# Tuning a minibinder against a bacterial pyridoxamine 5'-phosphate oxidase family protein

Our target was a bacterial protein of the pyridoxamine 5'-phosphate oxidase family: MEDLPVVSVLDRDECVDRLSAAPLARILVSVRCLPTALPARIRILNREKILIASTDTSILLAAQRHDVLTVQVDGVDEQDHTWSVVASGIAEVAAESEQMNDVLAGAPGFSGQLVSLPMSVVVGQRH

We began with this 64-residue minibinder: SAEELIDRLIERIESEEYKEKYGKNADKILKGFKKAVKKYGEDGFIEILAMYFYLLDKFAEANQ

The predicted pose of the binder on its target:
Amino acid sequence: MEDLPVVSVLDRDECVDRLSAAPLARILVSVRCLPTALPARIRILNREKILIASTDTSILLAAQRHDVLTVQVDGVDEQDHTWSVVASGIAEVAAESEQMNDVLAGAPGFSGQLVSLPMSVVVGQRH
Amino acid sequence: SAEELIDRLIERIESEEYKEKYGKNADKILKGFKKAVKKYGEDGFIEILAMYFYLLDKFAEANQ
Repeated sequence: MEDLPVVSVLDRDECVDRLSAAPLARILVSVRCLPTALPARIRILNREKILIASTDTSILLAAQRHDVLTVQVDGVDEQDHTWSVVASGIAEVAAESEQMNDVLAGAPGFSGQLVSLPMSVVVGQRH
Repeated sequence: SAEELIDRLIERIESEEYKEKYGKNADKILKGFKKAVKKYGEDGFIEILAMYFYLLDKFAEANQ
């Protein structure tokens, strides 16, 4: 008899750990009022913020407007279970000091401003 | 907090950009979003967000 998949909730520390290990994410944003998912490089700062690097002007515009952005990462762990983490917050243009000192700002091909996303809501699941 | 995010999404739905994009349907999007907020509560923020995106997609075709 086939059992249903077991879904467990990841606590905040586990969510942040998985976000920290995932340098690439999908950013859920509205472009011209339509939902879109855009790839971006990320880094976690002080276990409280996500710094987002993308050349897409829609993400920067969202930060300038202080819109809600959502970051999603997912993967498969060593036990072959899938997992996902979603973090949402009100986006801001990253502070000048964060931009000047962050590794993302020096990444090959990056030439834009960083976006800062305080993680107001963080949820994660493991399947 | 989820409440702060929900309030910001409501502000976006009420904005002139959304009124220009969706016309009269902006009111329907707002009504549906508020219904989802009431149904799921702040503990269901991900469900509320999914409904928000669903409503945007549903009504985008109505303005074609």

The site was largely a surface of strands, including target Val68, Thr70, Val86, Ser88, Ile90, Val121 and Val123. It also took in a stretch from target Leu28 to Pro35 and a polar corner formed by Arg65, His66 and Asp67. The binder met it with helices 1, 2 and 4.

Every structure and change in binding you will hear about was computed, and none was measured. Each step made substitutions in the binder and was compared with the best version up to then, the working design.

## Step 1: Asp7Asn/Arg12Asn/Ile46Met/Lys58Tyr

We began with Asp7Asn/Arg12Asn/Ile46Met/Lys58Tyr, and the predicted grip tightened. Arg12, in helix 1, had formed a salt bridge with target Asp67 but sat near the like charge of target Arg65. Asn12 hydrogen-bonded to Asp67 instead, plausibly easing that repulsion. Met46, in helix 4, lay against target Val86 and Val123 as isoleucine had, while positions 7 and 58 made no lasting contact. Binder Arg8 also gained a hydrogen bond to the backbone of target Arg65. No single substitution could take the credit, and all four entered the working design.

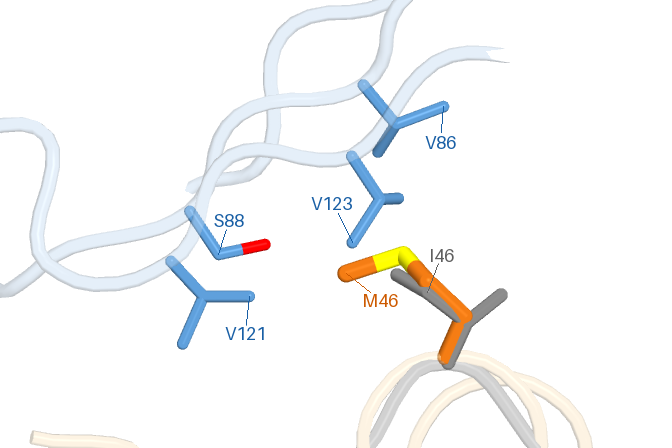
Ile46Met beside target Val86, Ser88, Val121 and Val123, with the old side chain gray, the new one orange and target residues blue. The close-ups each come from a single predicted structure, whose polar contacts are dashed; the text goes by what most predictions agree on, which may be fewer bonds.

## Step 2: Asn12His/Tyr18Phe/Met46Leu/Phe53Tyr

Binding-wise, Asn12His/Tyr18Phe/Met46Leu/Phe53Tyr was predicted to be badly impaired. It had no reliable placement on the target, so I can only reason from the old contacts. Phenylalanine lacked the hydroxyl with which Tyr18, in helix 2, had bonded to the backbone of target Ser30. Tyr53 added a hydroxyl to a ring that had rested on nonpolar target Leu28 and Pro35. We kept none of the four.

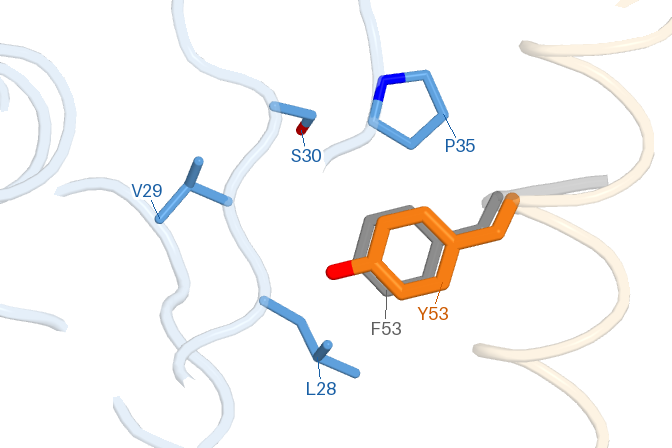
Phe53Tyr, overlaid on the earlier pose, near target Leu28, Ser30 and Pro35.

## Step 3: Asp57Ser

In silico, Asp57Ser raised affinity for the target. Asp57, in helix 4, had only grazed target Pro35, and serine grazed both Leu34 and Pro35. Removing a charge beside that nonpolar patch may have helped. The contacts said little more; binder Leu5 even lost touch with target Val68. Ser57 joined the working design.

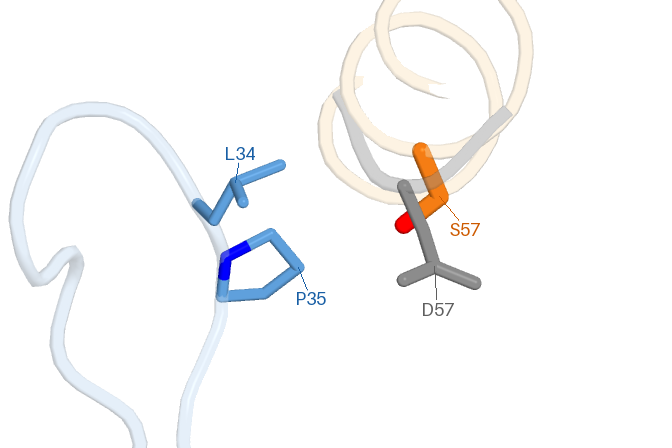
Asp57Ser next to target Leu34 and Pro35.

## Step 4: Leu5Arg/Asn12Gln/Glu17Gly/Phe53Ile

Variant Leu5Arg/Asn12Gln/Glu17Gly/Phe53Ile behaved in the model as a severely compromised binder, with no trustworthy bound position. Leu5, in helix 1, had nestled among target Ser88, Gly89, Ile90, Ser120 and Val121, an awkward place for a long, charged arginine. Glycine removed Glu17's salt bridge to target Arg65 and could have destabilized helix 2. With two other contact positions changed, the cause stayed open, and we dropped the set.

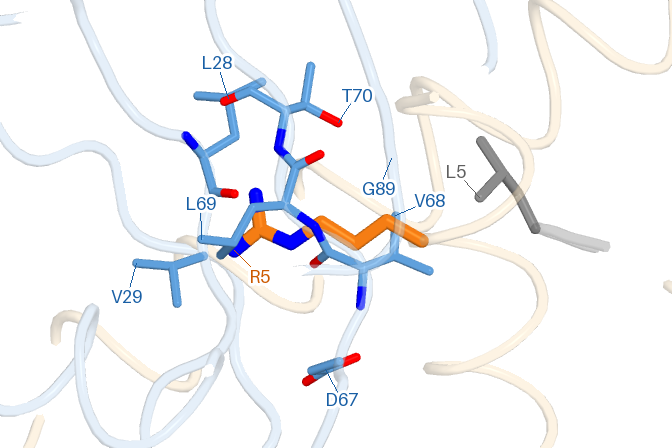
Leu5Arg, superposed on the earlier pose, with target Val68, Thr70 and Gly89 among the residues drawn.

## Step 5: Asn12Leu

If I had to sum up the prediction for Asn12Leu, it would be much worse. The complex could no longer be modelled with confidence. Leucine is close to asparagine in size, but its side chain cannot hydrogen-bond to target Asp67. I infer that this carboxylate needed a polar partner, as both arginine and asparagine had been. Asn12 stayed.

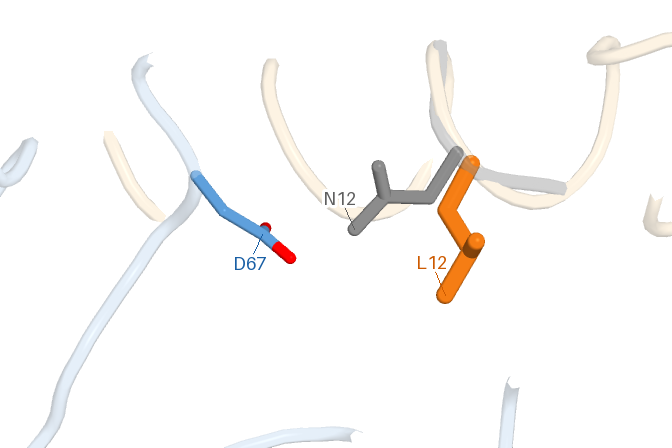
Asn12Leu, placed on the earlier pose, opposite target Asp67.

## Step 6: Glu14Gln/Lys21Phe/Phe53Glu

The binder was next altered by Glu14Gln/Lys21Phe/Phe53Glu, and its predicted grip loosened sharply. No dependable arrangement emerged. Glu14 had made no lasting contact, Lys21 in helix 2 had leaned on target Cys33 and Leu34, and Phe53 had covered target Leu28 and Pro35. The variant thus exchanged a charge for a ring at one spot and did the reverse at another. Their effects could not be separated, and the working design stood.

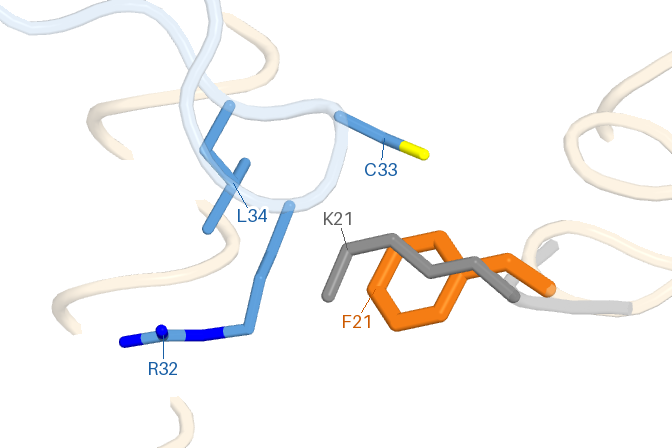
Lys21Phe, overlaid on the earlier pose, beside target Arg32, Cys33 and Leu34.

## Step 7: Ala2Trp/Glu17Ile/Tyr18Leu/Tyr52Gln

For Ala2Trp/Glu17Ile/Tyr18Leu/Tyr52Gln, computed binding was greatly impaired. Glu17 and Tyr18 had both touched target Cys33, and isoleucine could not replace the glutamate's salt bridge to target Arg65. Ala2 and Tyr52 had merely brushed target Val121 and Ser30, respectively. Without a credible model of the complex, the lost charge pair was just one suspect, and we discarded all four.

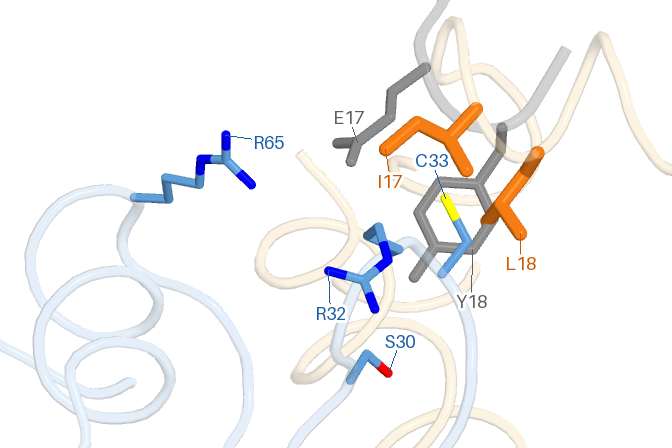
Glu17Ile and Tyr18Leu, set on the earlier pose, near target Ser30, Arg32, Cys33 and Arg65.

## Step 8: Ala2Lys/Tyr18Lys/Leu56Ile

By calculation, Ala2Lys/Tyr18Lys/Leu56Ile lowered affinity a great deal. Its position on the target was uncertain. Lys18 put a flexible, charged chain where a ring had met target Cys33. Leu56 had lightly touched target Cys33, Leu34 and Pro35, and isoleucine, which branches nearer the backbone, may have suited helix 4 less well. Nothing was carried forward.

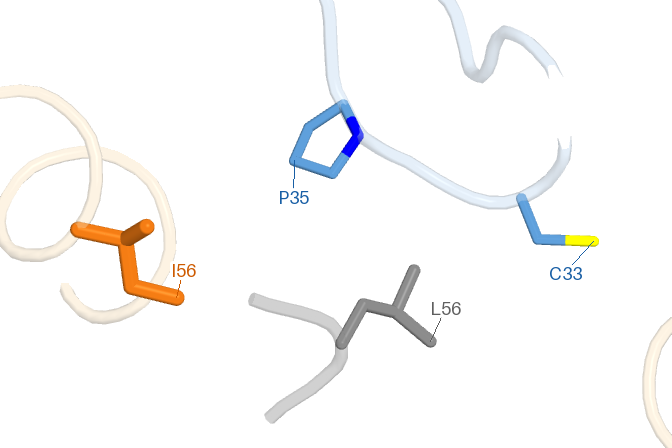
Leu56Ile, superposed on the earlier pose, with target Cys33 and Pro35.

## Step 9: Leu5Glu/Glu17Pro/Met46Gln

Leu5Glu/Glu17Pro/Met46Gln came out as a far weaker predicted binder, again lacking a reliable placement. Glu5 and Gln46 brought polar groups to where nonpolar chains had met target Ile90, Val121, Val86 and Val123. Proline removed the salt bridge to target Arg65 and tends to disrupt helices. Any of these could have hurt, and we kept none.

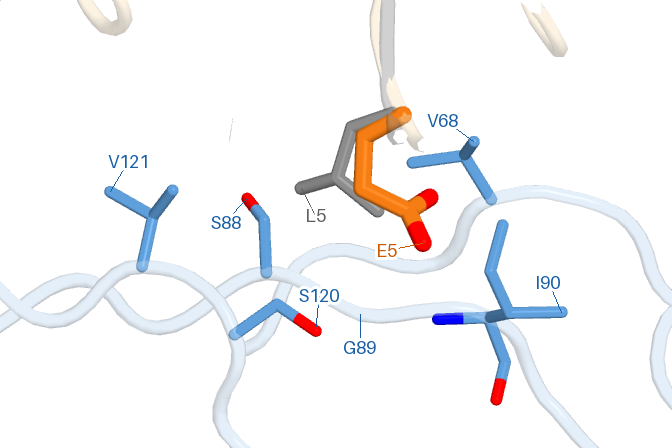
Leu5Glu, overlaid on the earlier pose, among target Val68, Ser88, Ile90 and Val121.

## Step 10: Phe53Glu

My verdict on Phe53Glu alone, as computed, was far worse. The model found no convincing way to seat it. Glutamate presumably could not replace the ring's cover over target Leu28 and Pro35, at least with the rest of the binder as it then stood. The working design was unchanged.

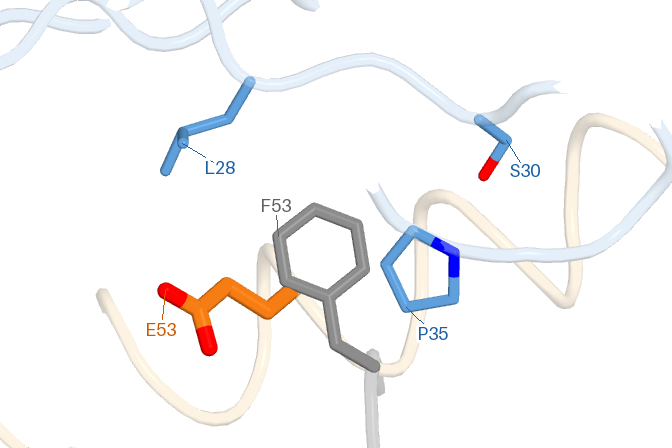
Phe53Glu near target Leu28, Ser30 and Pro35.

## Step 11: Lys21Phe/Gly44Asn/Phe53Glu

With Lys21Phe/Gly44Asn/Phe53Glu, the predicted grip tightened. Phe21 met target Cys33 and Leu34 as lysine had, perhaps offering a better nonpolar match. Glu53 kept target Pro35 but lost Leu28, and Asn44, in a binder loop, made no lasting contact.

Now, recall that step 6 had also paired Phe21 with Glu53, and had fared very poorly. The only differences were at positions 14 and 44, neither in steady touch with the target, so the contacts did not explain the reversal. All three substitutions entered the working design.

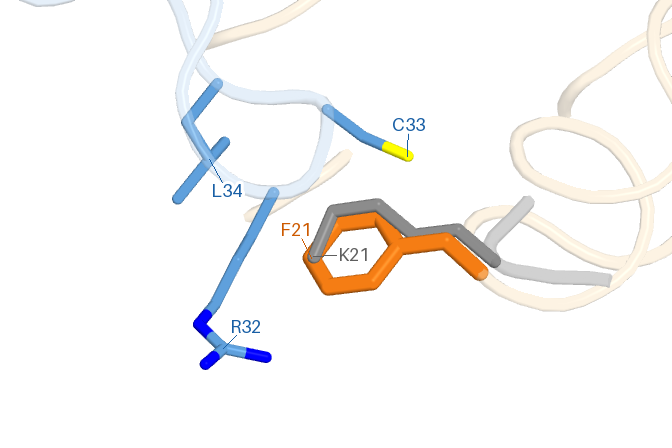
Lys21Phe alongside target Arg32, Cys33 and Leu34.

## Step 12: Met46Tyr

As for Met46Tyr, predicted binding was essentially unchanged. Tyrosine kept target Val86 and Val123 and extended to Ser88 and Val121, hydrogen-bonding to the Ser88 side chain and the nearby strand backbone. Why no gain? Perhaps the new bonds only repaid the cost of taking water away from those polar groups. We stayed with Met46.

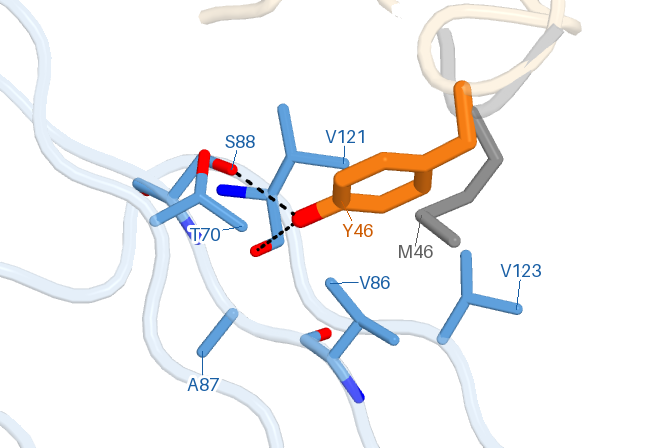
Met46Tyr with target Thr70, Val86, Ser88, Val121 and Val123.

## Step 13: Leu9Met/Glu17Arg/Glu53His/Ser57Ala

In the model, Leu9Met/Glu17Arg/Glu53His/Ser57Ala cut affinity steeply. Met9 still touched target Val68, and His53 and Ala57 both rested on target Pro35. The conspicuous change was Arg17, which left target Cys33 and gained a salt bridge to Asp67, but pressed against the like-charged Arg65. Turning attraction into repulsion was a plausible cause, though it was not tested alone. We dropped the set.

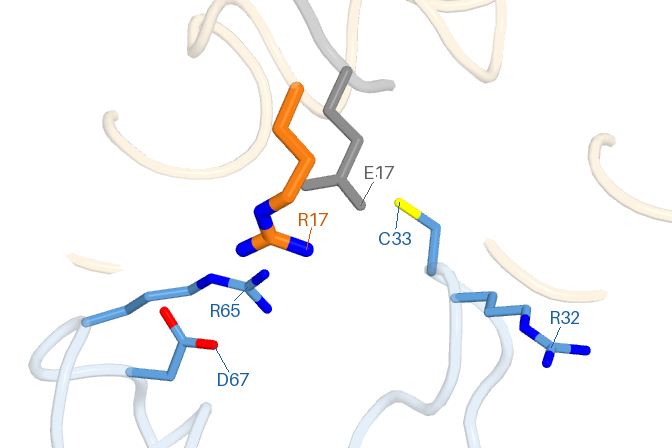
Glu17Arg near target Arg32, Cys33, Arg65 and Asp67.

## Step 14: Arg8Lys/Met46Ile/Leu49Gln/Glu53Phe

Arg8Lys/Met46Ile/Leu49Gln/Glu53Phe was modelled as a heavily compromised binder. Arg8, in helix 1, had hydrogen-bonded to the backbone of target Arg65 and His66; lysine, without the broad guanidinium group, missed His66. Gln49 exchanged leucine's nonpolar contact with target Thr70 for a hydrogen bond. Ile46 held the same valines as before, and Phe53 regained target Leu28. Those two had been tolerated earlier, so I suspected positions 8 and 49. None was adopted.

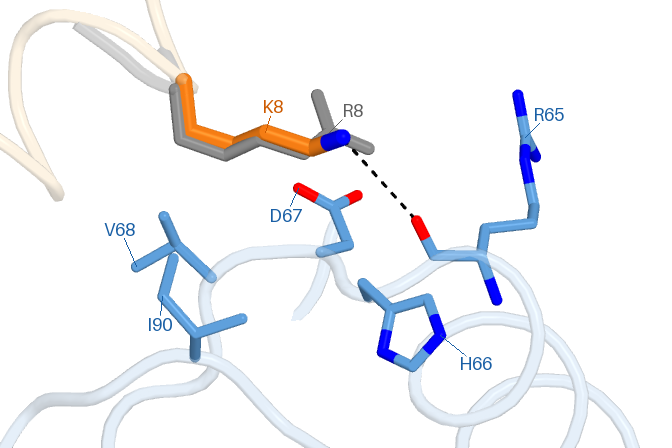
Arg8Lys beside target Arg65, His66, Asp67, Val68 and Ile90.

## Step 15: Ser1Trp/Ala2Tyr/Arg8Asn/Tyr18Asn

In short, the prediction for Ser1Trp/Ala2Tyr/Arg8Asn/Tyr18Asn was much worse. The bound arrangement became doubtful. Asparagine was probably too short to reproduce Arg8's backbone bonds, or Tyr18's hydrogen bond to target Ser30. Meanwhile, bulky rings replaced small residues that had skimmed target Ser120 and Val121. We left all four behind.

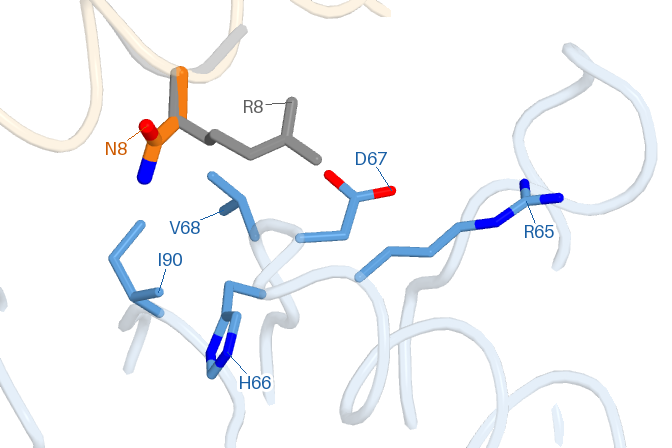
Arg8Asn, placed on the earlier pose, near target Arg65, His66, Asp67, Val68 and Ile90.

## Step 16: Phe45His

Altering the binder by Phe45His greatly loosened its predicted grip. Phe45, in helix 4, had lain against target Ser88 and Val121. Histidine kept both and added a hydrogen bond to Ser88, while binder Met46 reached further, to target Ser84, Gly124 and Gln125. Apparently these extras could not compensate for a smaller, more polar ring. Phe45 remained.

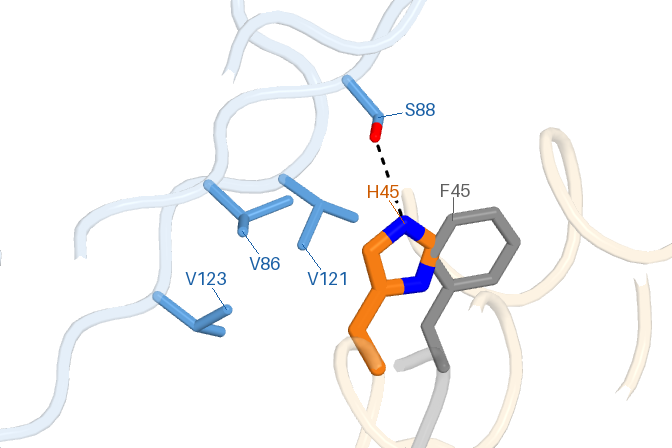
Phe45His among target Val86, Ser88, Val121 and Val123.

## Step 17: Phe45Lys

Predicted binding of Phe45Lys was severely impaired. Lysine touched only target Val121. Elsewhere, binder Leu5 lost target Ile90, and binder Leu49 lost target Thr70. Together with the histidine result, this suggested that a large nonpolar ring here helped seat the surrounding interface. We kept Phe45.

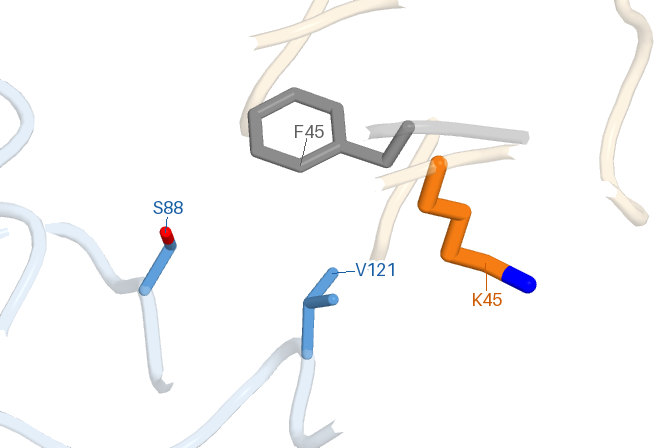
Phe45Lys next to target Ser88 and Val121.

## The resulting design

The best design overall came from step 11: SAEELINRLIENIESEEYKEFYGKNADKILKGFKKAVKKYGEDNFMEILAMYEYLLSYFAEANQ

It carried Asp7Asn/Arg12Asn/Lys21Phe/Gly44Asn/Ile46Met/Phe53Glu/Asp57Ser/Lys58Tyr. It was predicted to bind far better than the starting design, and its interface was modelled with confidence.

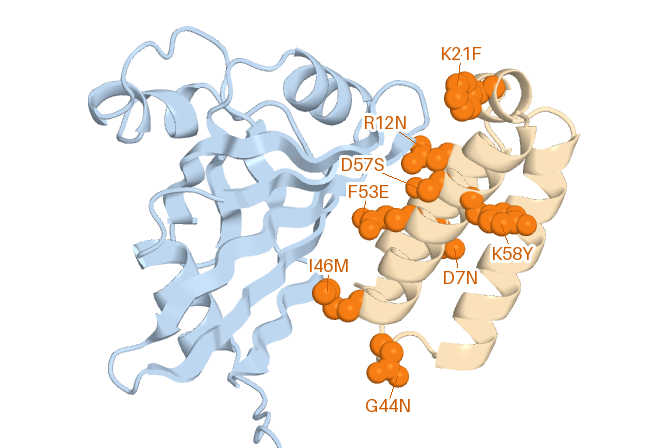
The whole final complex, with the target pale blue, the binder pale orange and side chains that differ from the start as orange spheres.

## What the predictions favored

So what did this target want? Over its strands, the predictions favored nonpolar binder side chains: Leu5, Leu9, Leu49 and, on the clearest evidence, Phe45. Position 46 accepted methionine or tyrosine about equally.

At the polar corner, they favored Asn12 as a partner for target Asp67, Arg8 for the neighboring backbone, and Glu17 opposite target Arg65. Around target Cys33 to Pro35, the best design used Tyr18 and Phe21, with serine preferred to aspartate at 57. Glu53 succeeded only in one combination. Support for positions 5, 8, 9, 17, 18, 21 and 49 came from grouped substitutions, so hold it more loosely.

The predictions argued against a polar or charged residue at 45, leucine at 12 and, more tentatively, positive charge facing target Arg65. They also warned against trading nonpolar contact for a hydrogen bond, since more contacts did not necessarily mean better computed binding.